# Designing a minibinder for GemA

The target is the bacterial regulatory protein GemA.

Target sequence: MQGSQGKDFARKKDLAIIHAAKKRMGLDDESYRDLLEGVTSKGGTKQGKRSAADLTASERQAVIAEMERLGGQTAPRLKGKRIQPADERAPLLSKVYALLYHLDLSIEYALGILKQMFKDKAPARLEWANSSQLHKLVAALEYHKKRSAAKQ

Starting binder sequence: MSEEERIRKRLRRFIRAARRILREVEEGLVDDKKLRKTVIIELSTIEKNLEALIRELRRFGSSPEDRELIREAERALRRVRRALRRLRREARSQ

Predicted starting complex, target first:
Amino acid sequence: MQGSQGKDFARKKDLAIIHAAKKRMGLDDESYRDLLEGVTSKGGTKQGKRSAADLTASERQAVIAEMERLGGQTAPRLKGKRIQPADERAPLLSKVYALLYHLDLSIEYALGILKQMFKDKAPARLEWANSSQLHKLVAALEYHKKRSAAKQ
Amino acid sequence: MSEEERIRKRLRRFIRAARRILREVEEGLVDDKKLRKTVIIELSTIEKNLEALIRELRRFGSSPEDRELIREAERALRRVRRALRRLRREARSQ
């Protein structure tokens, strides 16, 4: 039988924390799922979990800890890609997400721009882009924004 | 939200993005070498995504509304391709 009322409250609380952290970090769904999978794939031989609903209490705590480290600490590694300390990249990622939201554009659009610019060196995930790639992406989106601003 | 509605929403976003840029190209506002290069990148991105999303919607949608959205997207795609050919030609003659 499913656990007690206390377990349900802990689960709901943990999920709320994870969802709030995802929002604060500006993670898109695919990056978020990769983070979950990376954290829950201990030892490298088990397929990790890609949905927060499937996490055990221990796994939720591990995910929360990882998200806290990414948000302001030394960047941990995610599935074969290092996340750099956040000084320059975090503001750039935030700016990209804000521009996409303002312009009603998708992560697909942003990744497509990077693919056109960098071809085989383009990142598969937005958060894996280096600072130079993010600067060029921001520049392209700012051009898009300026062209759209005539109607304001 | 269903898978089909997500595809429709994504497709409509790319169509809107296309129309904004196509208007600028048609109004002659893309006359600078650096801007032309950026617009080529954006339109190439839009082209690939329109092609993919049209293909996906054809898999799922057979309603008159879906067919009309596909036709709208195909019209946008033809305009995007025409604009890309023109801009790439202009870029070579610089």

All structures here are computed rather than measured, so read every effect on binding as a prediction.

## 1. E24I and S44G

The binder's Glu24, in helix 1, forms a salt bridge with target Arg147, while its Ser44, in helix 2, rests against target Gln116. Is predicted binding tighter or looser after E24I and S44G?

Result: Looser, so the starting sequence remains the working design. The variant cannot be placed reliably on the target. Losing the salt bridge may be responsible, but the substitutions are not separated here.

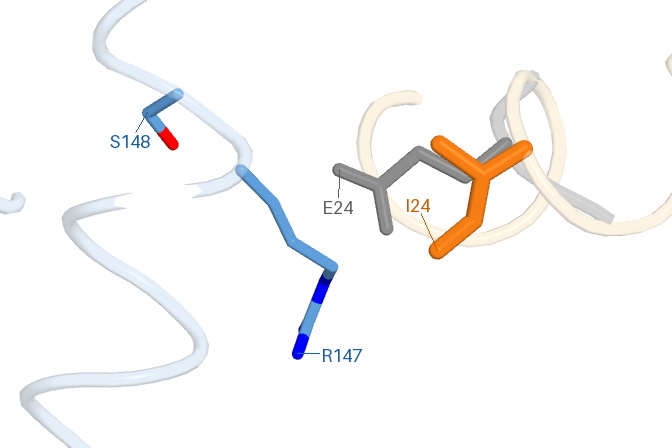
E24I near target Arg147 and Ser148, with the variant laid onto the earlier pose (old side chain gray, new orange, target residues blue). Dashes in these pictures mark polar contacts in a single prediction; only those that persist from model to model count as bonds in the text.

## 2. F14Y

Phe14, in binder helix 1, lies against target Glu108 and Tyr109. Would F14Y be expected to raise or lower binding?

Result: Lower it, most likely, and Phe14 stays. No dependable binding arrangement emerges. Tyrosine adds only a hydroxyl, which suggests that this site has little tolerance for a polar group.

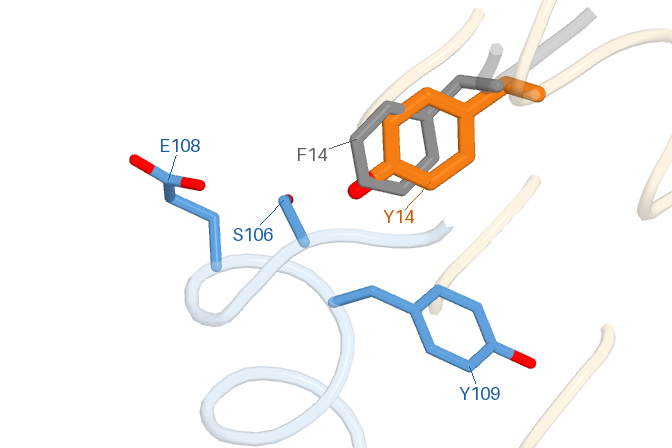
F14Y with target Ser106, Glu108 and Tyr109.

## 3. E24H

The binder's Glu24 packs against target Arg147 and pairs with its positive charge. Is E24H expected to enhance or reduce affinity?

Result: It is expected to reduce it, so Glu24 is kept. The binder's position becomes uncertain. Like isoleucine, histidine offers arginine no negative charge, pointing to the salt bridge as important.

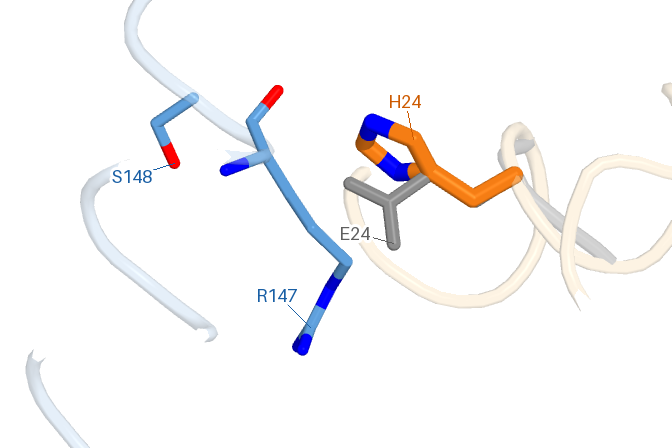
E24H near target Arg147 and Ser148, with the variant laid onto the earlier pose.

## 4. T45A

Thr45, in binder helix 2, touches target Tyr109, Gly112 and Ile113, and hydrogen-bonds to the backbone of the latter two. Statement: T45A would impair recognition of the target. True?

Result: Not true; predicted recognition improves greatly, and T45A enters the working design. Ala45 sits against Gly112 and Ile113 without the hydrogen bonds. Because glycine has no side chain, a small residue opposite it probably lets the helices nestle closely.

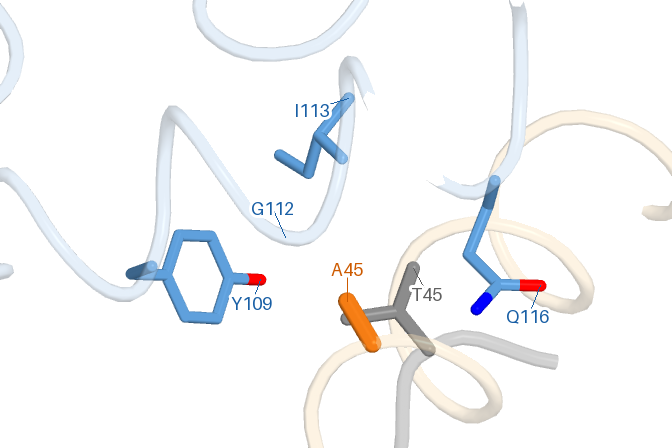
T45A with target Tyr109, Gly112, Ile113 and Gln116.

## 5. K48N

Lys48, in binder helix 2, only grazes target Gln116. Is the K48N variant predicted to be a weaker or stronger partner?

Result: Stronger, it appears, and K48N is carried forward. The shorter, neutral Asn48 makes similarly faint contact with Gln116, so the contacts do not explain the gain.

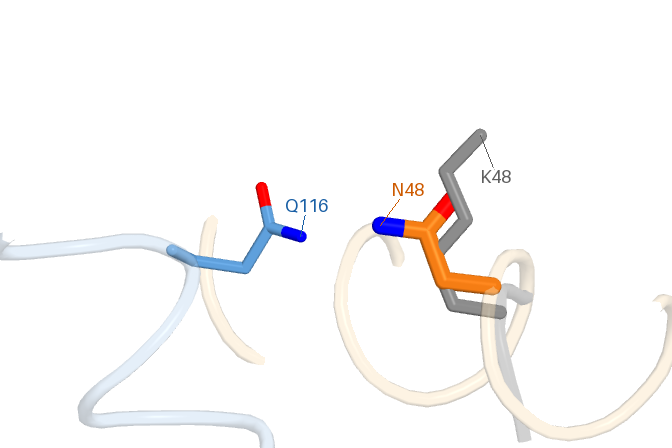
K48N beside target Gln116.

## 6. R23S and S44G

Arg23, in binder helix 1, holds its positive charge near that of target Lys151. The binder's Ser44 leans on target Gln116. Is modelled binding tighter or looser after R23S and S44G?

Result: Tighter, and both join the working design. Ser23 just brushes Lys151, and Gly44 hydrogen-bonds to Gln116 through its backbone. Relief of charge repulsion, the new bond, or both could contribute. Gly44 is evidently acceptable here, which casts more suspicion on E24I in variant 1.

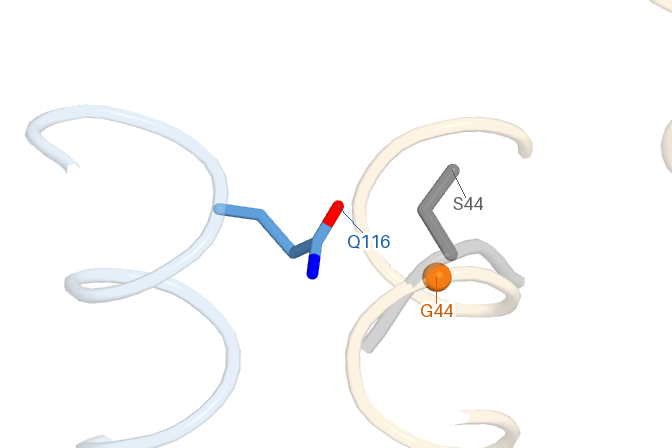
S44G beside target Gln116.

## 7. A45V

The binder's Ala45 fits against target Gly112 and Ile113. Relative to the working design, would A45V be expected to raise or lower binding?

Result: Lower it sharply, most likely, so Ala45 stays. Val45 also reaches Tyr109, but other binder–target contacts disappear: Ala17 with Tyr109, Glu42 with Ile113, and the salt bridge from Glu27 to Lys151. Valine branches near the backbone, as threonine does, and both probably crowd a space better suited to a methyl group.

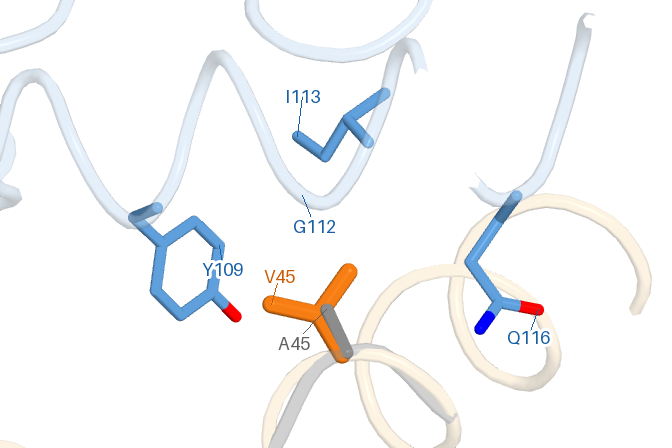
A45V with target Tyr109, Gly112, Ile113 and Gln116, the old binder laid onto the new pose.

## 8. E42F and N48L

Glu42, in binder helix 2, hydrogen-bonds to target Tyr109 and His144, packs against them and Ile113, and forms a salt bridge with Arg147. The binder's Asn48 skims target Gln116. Are E42F and N48L together expected to enhance or reduce affinity?

Result: A large reduction is expected, and neither is kept. The model finds no convincing placement. Phenylalanine cannot reproduce glutamate's polar network, making E42F the likelier cause, though N48L may contribute.

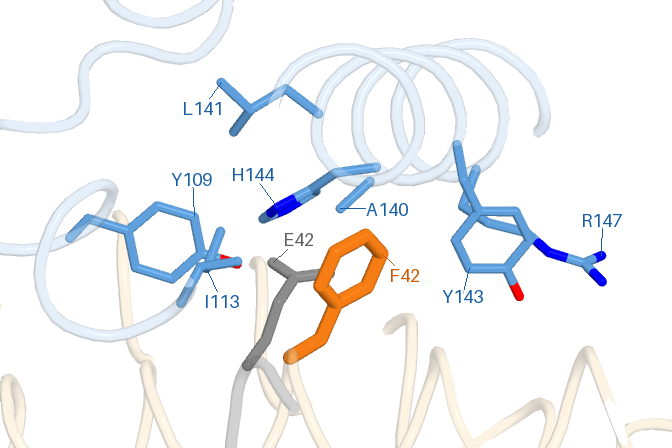
E42F among target residues including Tyr109, Ile113, His144 and Arg147.

## 9. R6E

Arg6, early in binder helix 1, has no lasting contact with the target. Statement: R6E would impair recognition. True?

Result: Not true; predicted recognition stays about level, and the working design is unchanged. Glu6 makes no persistent contact either, which probably explains why reversing the charge matters so little.

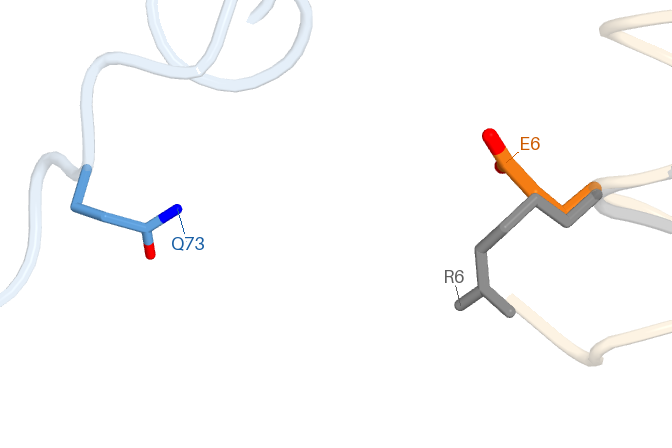
R6E, shown with target Gln73.

## 10. F14D and R20W

In binder helix 1, Phe14 covers target Glu108 and Tyr109, and Arg20 hydrogen-bonds to the backbone of target Leu103. Is the F14D, R20W variant a weaker or stronger partner in the model?

Result: Much weaker, it appears, so both are dropped. Asp14 merely grazes Ser106. Trp20 lies against His144, Ser148 and Lys151, with a backbone hydrogen bond to Lys151. The binder's Asn49 gains contact with Glu108, but its Ala17 loses Tyr109, and its Glu27 and Leu29 lose Lys151. Replacing an aromatic ring with an acid near Glu108 is plausibly costly, although Trp20 may share the blame.

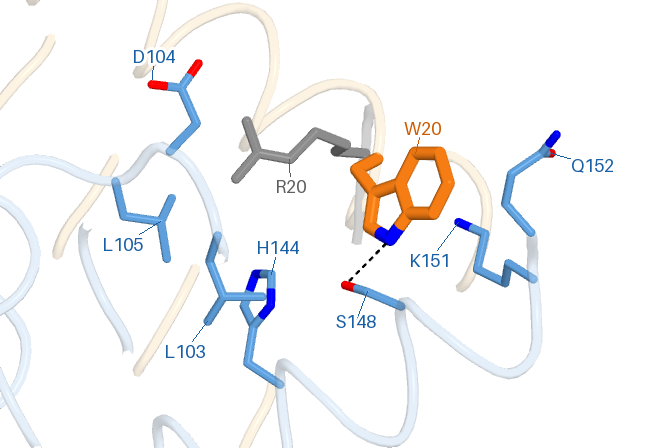
R20W among target residues including Leu103, His144, Ser148 and Lys151.

## 11. R20Y and I21S

The binder's Arg20 bonds to the target's Leu103 backbone, and neighbouring Ile21 lightly touches target Tyr109 and Arg147. Is computed binding tighter or looser after R20Y and I21S?

Result: Neither, really, and the pair is not adopted. Tyr20 packs against His144, Ser148 and Lys151 and hydrogen-bonds to the Ser148 backbone, while Ser21 loses steady contact. The binder's Asn49 gains a hydrogen bond to the Glu108 backbone, but its Ala17 loses Tyr109, its Val39 loses Arg147, and its Glu42 loses the bond to Tyr109. Gains and losses may cancel. An aromatic at position 20 can be tolerated, strengthening the case against F14D.

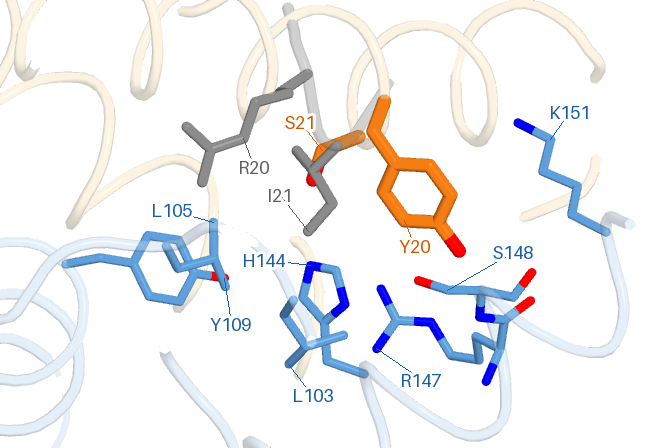
R20Y and I21S among target residues including Leu103, Tyr109, His144, Arg147, Ser148 and Lys151.

## 12. V25I and T38I

Val25, in binder helix 1, makes no regular target contact. Thr38, in helix 2, rests on target Tyr143. Would V25I and T38I be expected to raise or lower binding?

Result: Raise it, most likely, and both enter the working design. Ile25 stays off the interface, while Ile38 contacts Ala140 as well as Tyr143. A larger, nonpolar side chain plausibly suits this hydrophobic patch, though Ile25 could help indirectly.

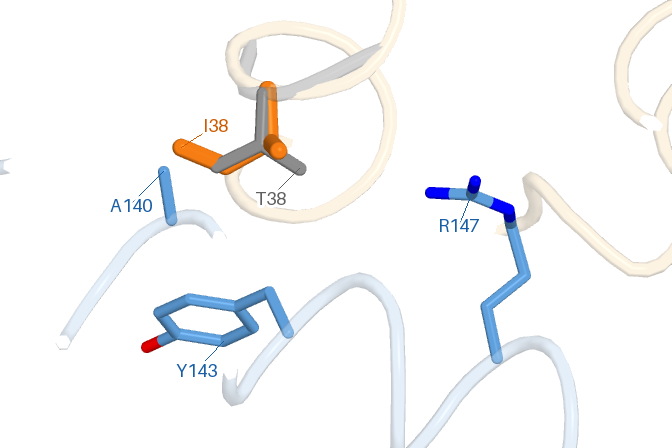
T38I with target Ala140, Tyr143 and Arg147.

## 13. F14E and I41H

The binder's Phe14 lies on target Glu108 and Tyr109, while its Ile41, in helix 2, meets target Ile113, Gln116 and Met117. Are F14E and I41H expected to enhance or reduce affinity?

Result: They are expected to reduce it greatly, and both are discarded. No trustworthy complex is predicted. Each makes a hydrophobic contact polar, and Glu14 could also repel Glu108, so either or both may be responsible.

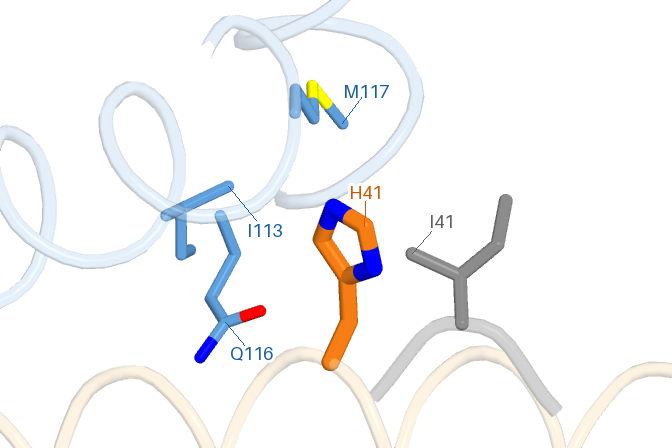
I41H with target Ile113, Gln116 and Met117.

## 14. R13S

Arg13, in binder helix 1, forms a salt bridge and a hydrogen bond with target Asp104, the latter to its backbone, and touches Ser106. Statement: R13S would impair recognition. True?

Result: Not true; modelled recognition holds roughly steady, and the working design retains Arg13. Ser13 keeps none of those contacts. Water may compete for polar groups on this target loop, leaving such interactions worth little overall.

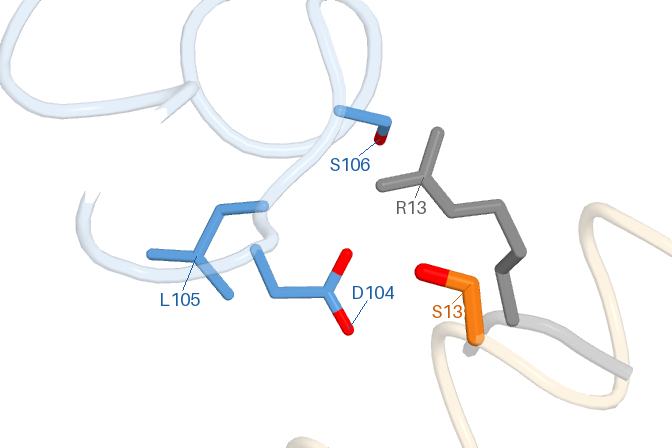
R13S with target Asp104, Leu105 and Ser106.

## 15. N49Y

Asn49, in binder helix 2, makes glancing contact with target Glu108 and Gly112. Is the N49Y variant predicted to be a weaker or stronger partner?

Result: Apparently neither, so Asn49 remains. Tyr49 packs against both residues and hydrogen-bonds to the Glu108 backbone. Meanwhile, the binder's Arg13, Ala17 and Arg20 lose contacts with target Ser106, Tyr109 and Leu103, respectively, which may offset the gain.

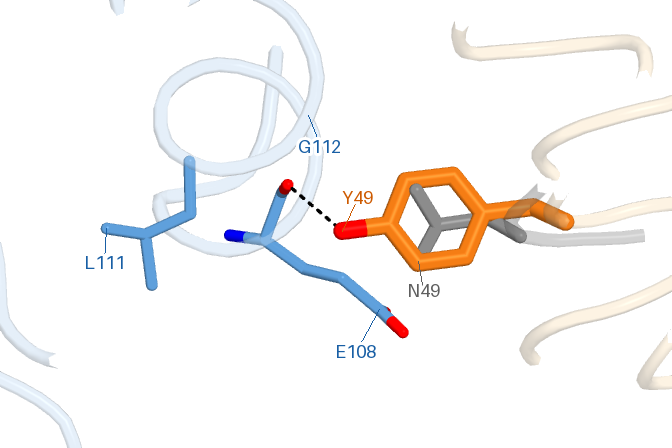
N49Y with target Glu108, Leu111 and Gly112.

## 16. R10I and L29F

Arg10, in binder helix 1, packs against target Glu108 and forms a salt bridge with it. Leu29, in the following loop, touches target Ala150 and Lys151. Is predicted binding tighter or looser after R10I and L29F?

Result: Neither, really, and the working design stands. Both new residues keep the packing, but Ile10 cannot form the salt bridge. The binder's Arg6 pairs with Glu108 instead, perhaps compensating, and its Arg13 gains a hydrogen bond to the target's Leu105 backbone.

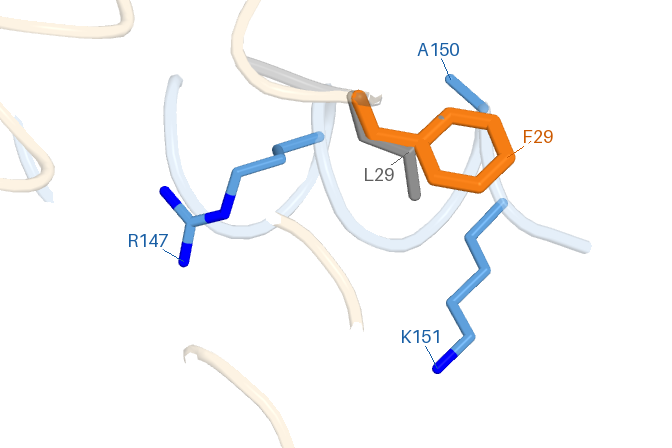
L29F with target Arg147, Ala150 and Lys151.

## 17. I41L

The binder's Ile41 sits against target Ile113, Gln116 and Met117. Would I41L be expected to raise or lower binding?

Result: Neither; it would likely leave binding about the same, and Ile41 is kept. Leu41 retains Gln116 and Met117 but loses Ile113, and the bond from the binder's Gly44 to Gln116 disappears. Similar hydrophobic bulk seems sufficient.

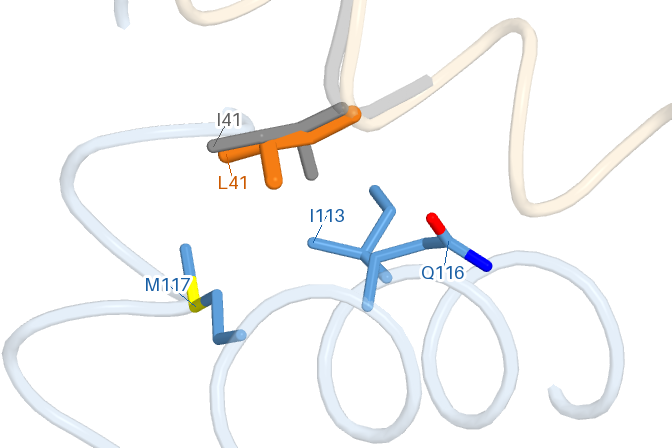
I41L with target Ile113, Gln116 and Met117.

## What the predictions favor

The best design is variant 12, carrying R23S, V25I, T38I, S44G, T45A and K48N. It is predicted to bind far better than the start, with a confidently modelled interface.

Final binder sequence: MSEEERIRKRLRRFIRAARRILSEIEEGLVDDKKLRKIVIIELGAIENNLEALIRELRRFGSSPEDRELIREAERALRRVRRALRRLRREARSQ

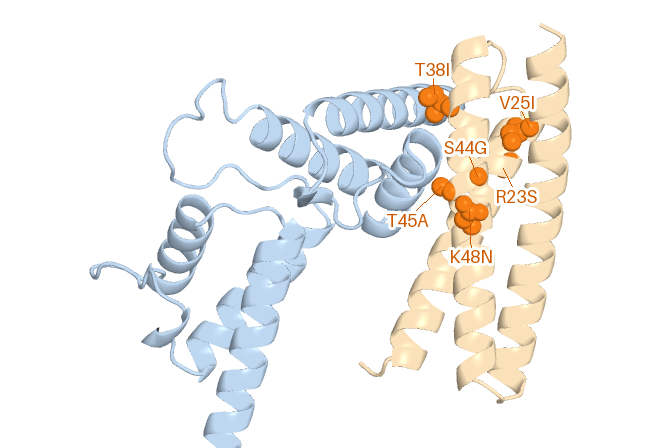
The final complex, with the target pale blue, the binder pale orange and side chains that differ from the start as orange spheres.

The predictions favor a small residue at binder position 45, opposite target Gly112 and Ile113: alanine does far better than threonine or valine. They favor hydrophobic side chains at binder positions 14 (phenylalanine, against target Glu108 and Tyr109) and 41 (isoleucine or leucine, against target Met117), and probably at 38 (isoleucine, against target Ala140 and Tyr143).

Around target Arg147, they favor glutamate at binder positions 24 and 42, with Glu42 also bonding to target Tyr109 and His144. Asparagine is preferred to lysine at position 48, and Ser23 with Gly44 helps as a pair. Binder positions 6, 10, 13, 20, 29 and 49 appear more forgiving.

The changes to avoid are branching at position 45, polar groups at 14, loss of either glutamate, and possibly a polar residue at 41 or a positive charge facing target Lys151.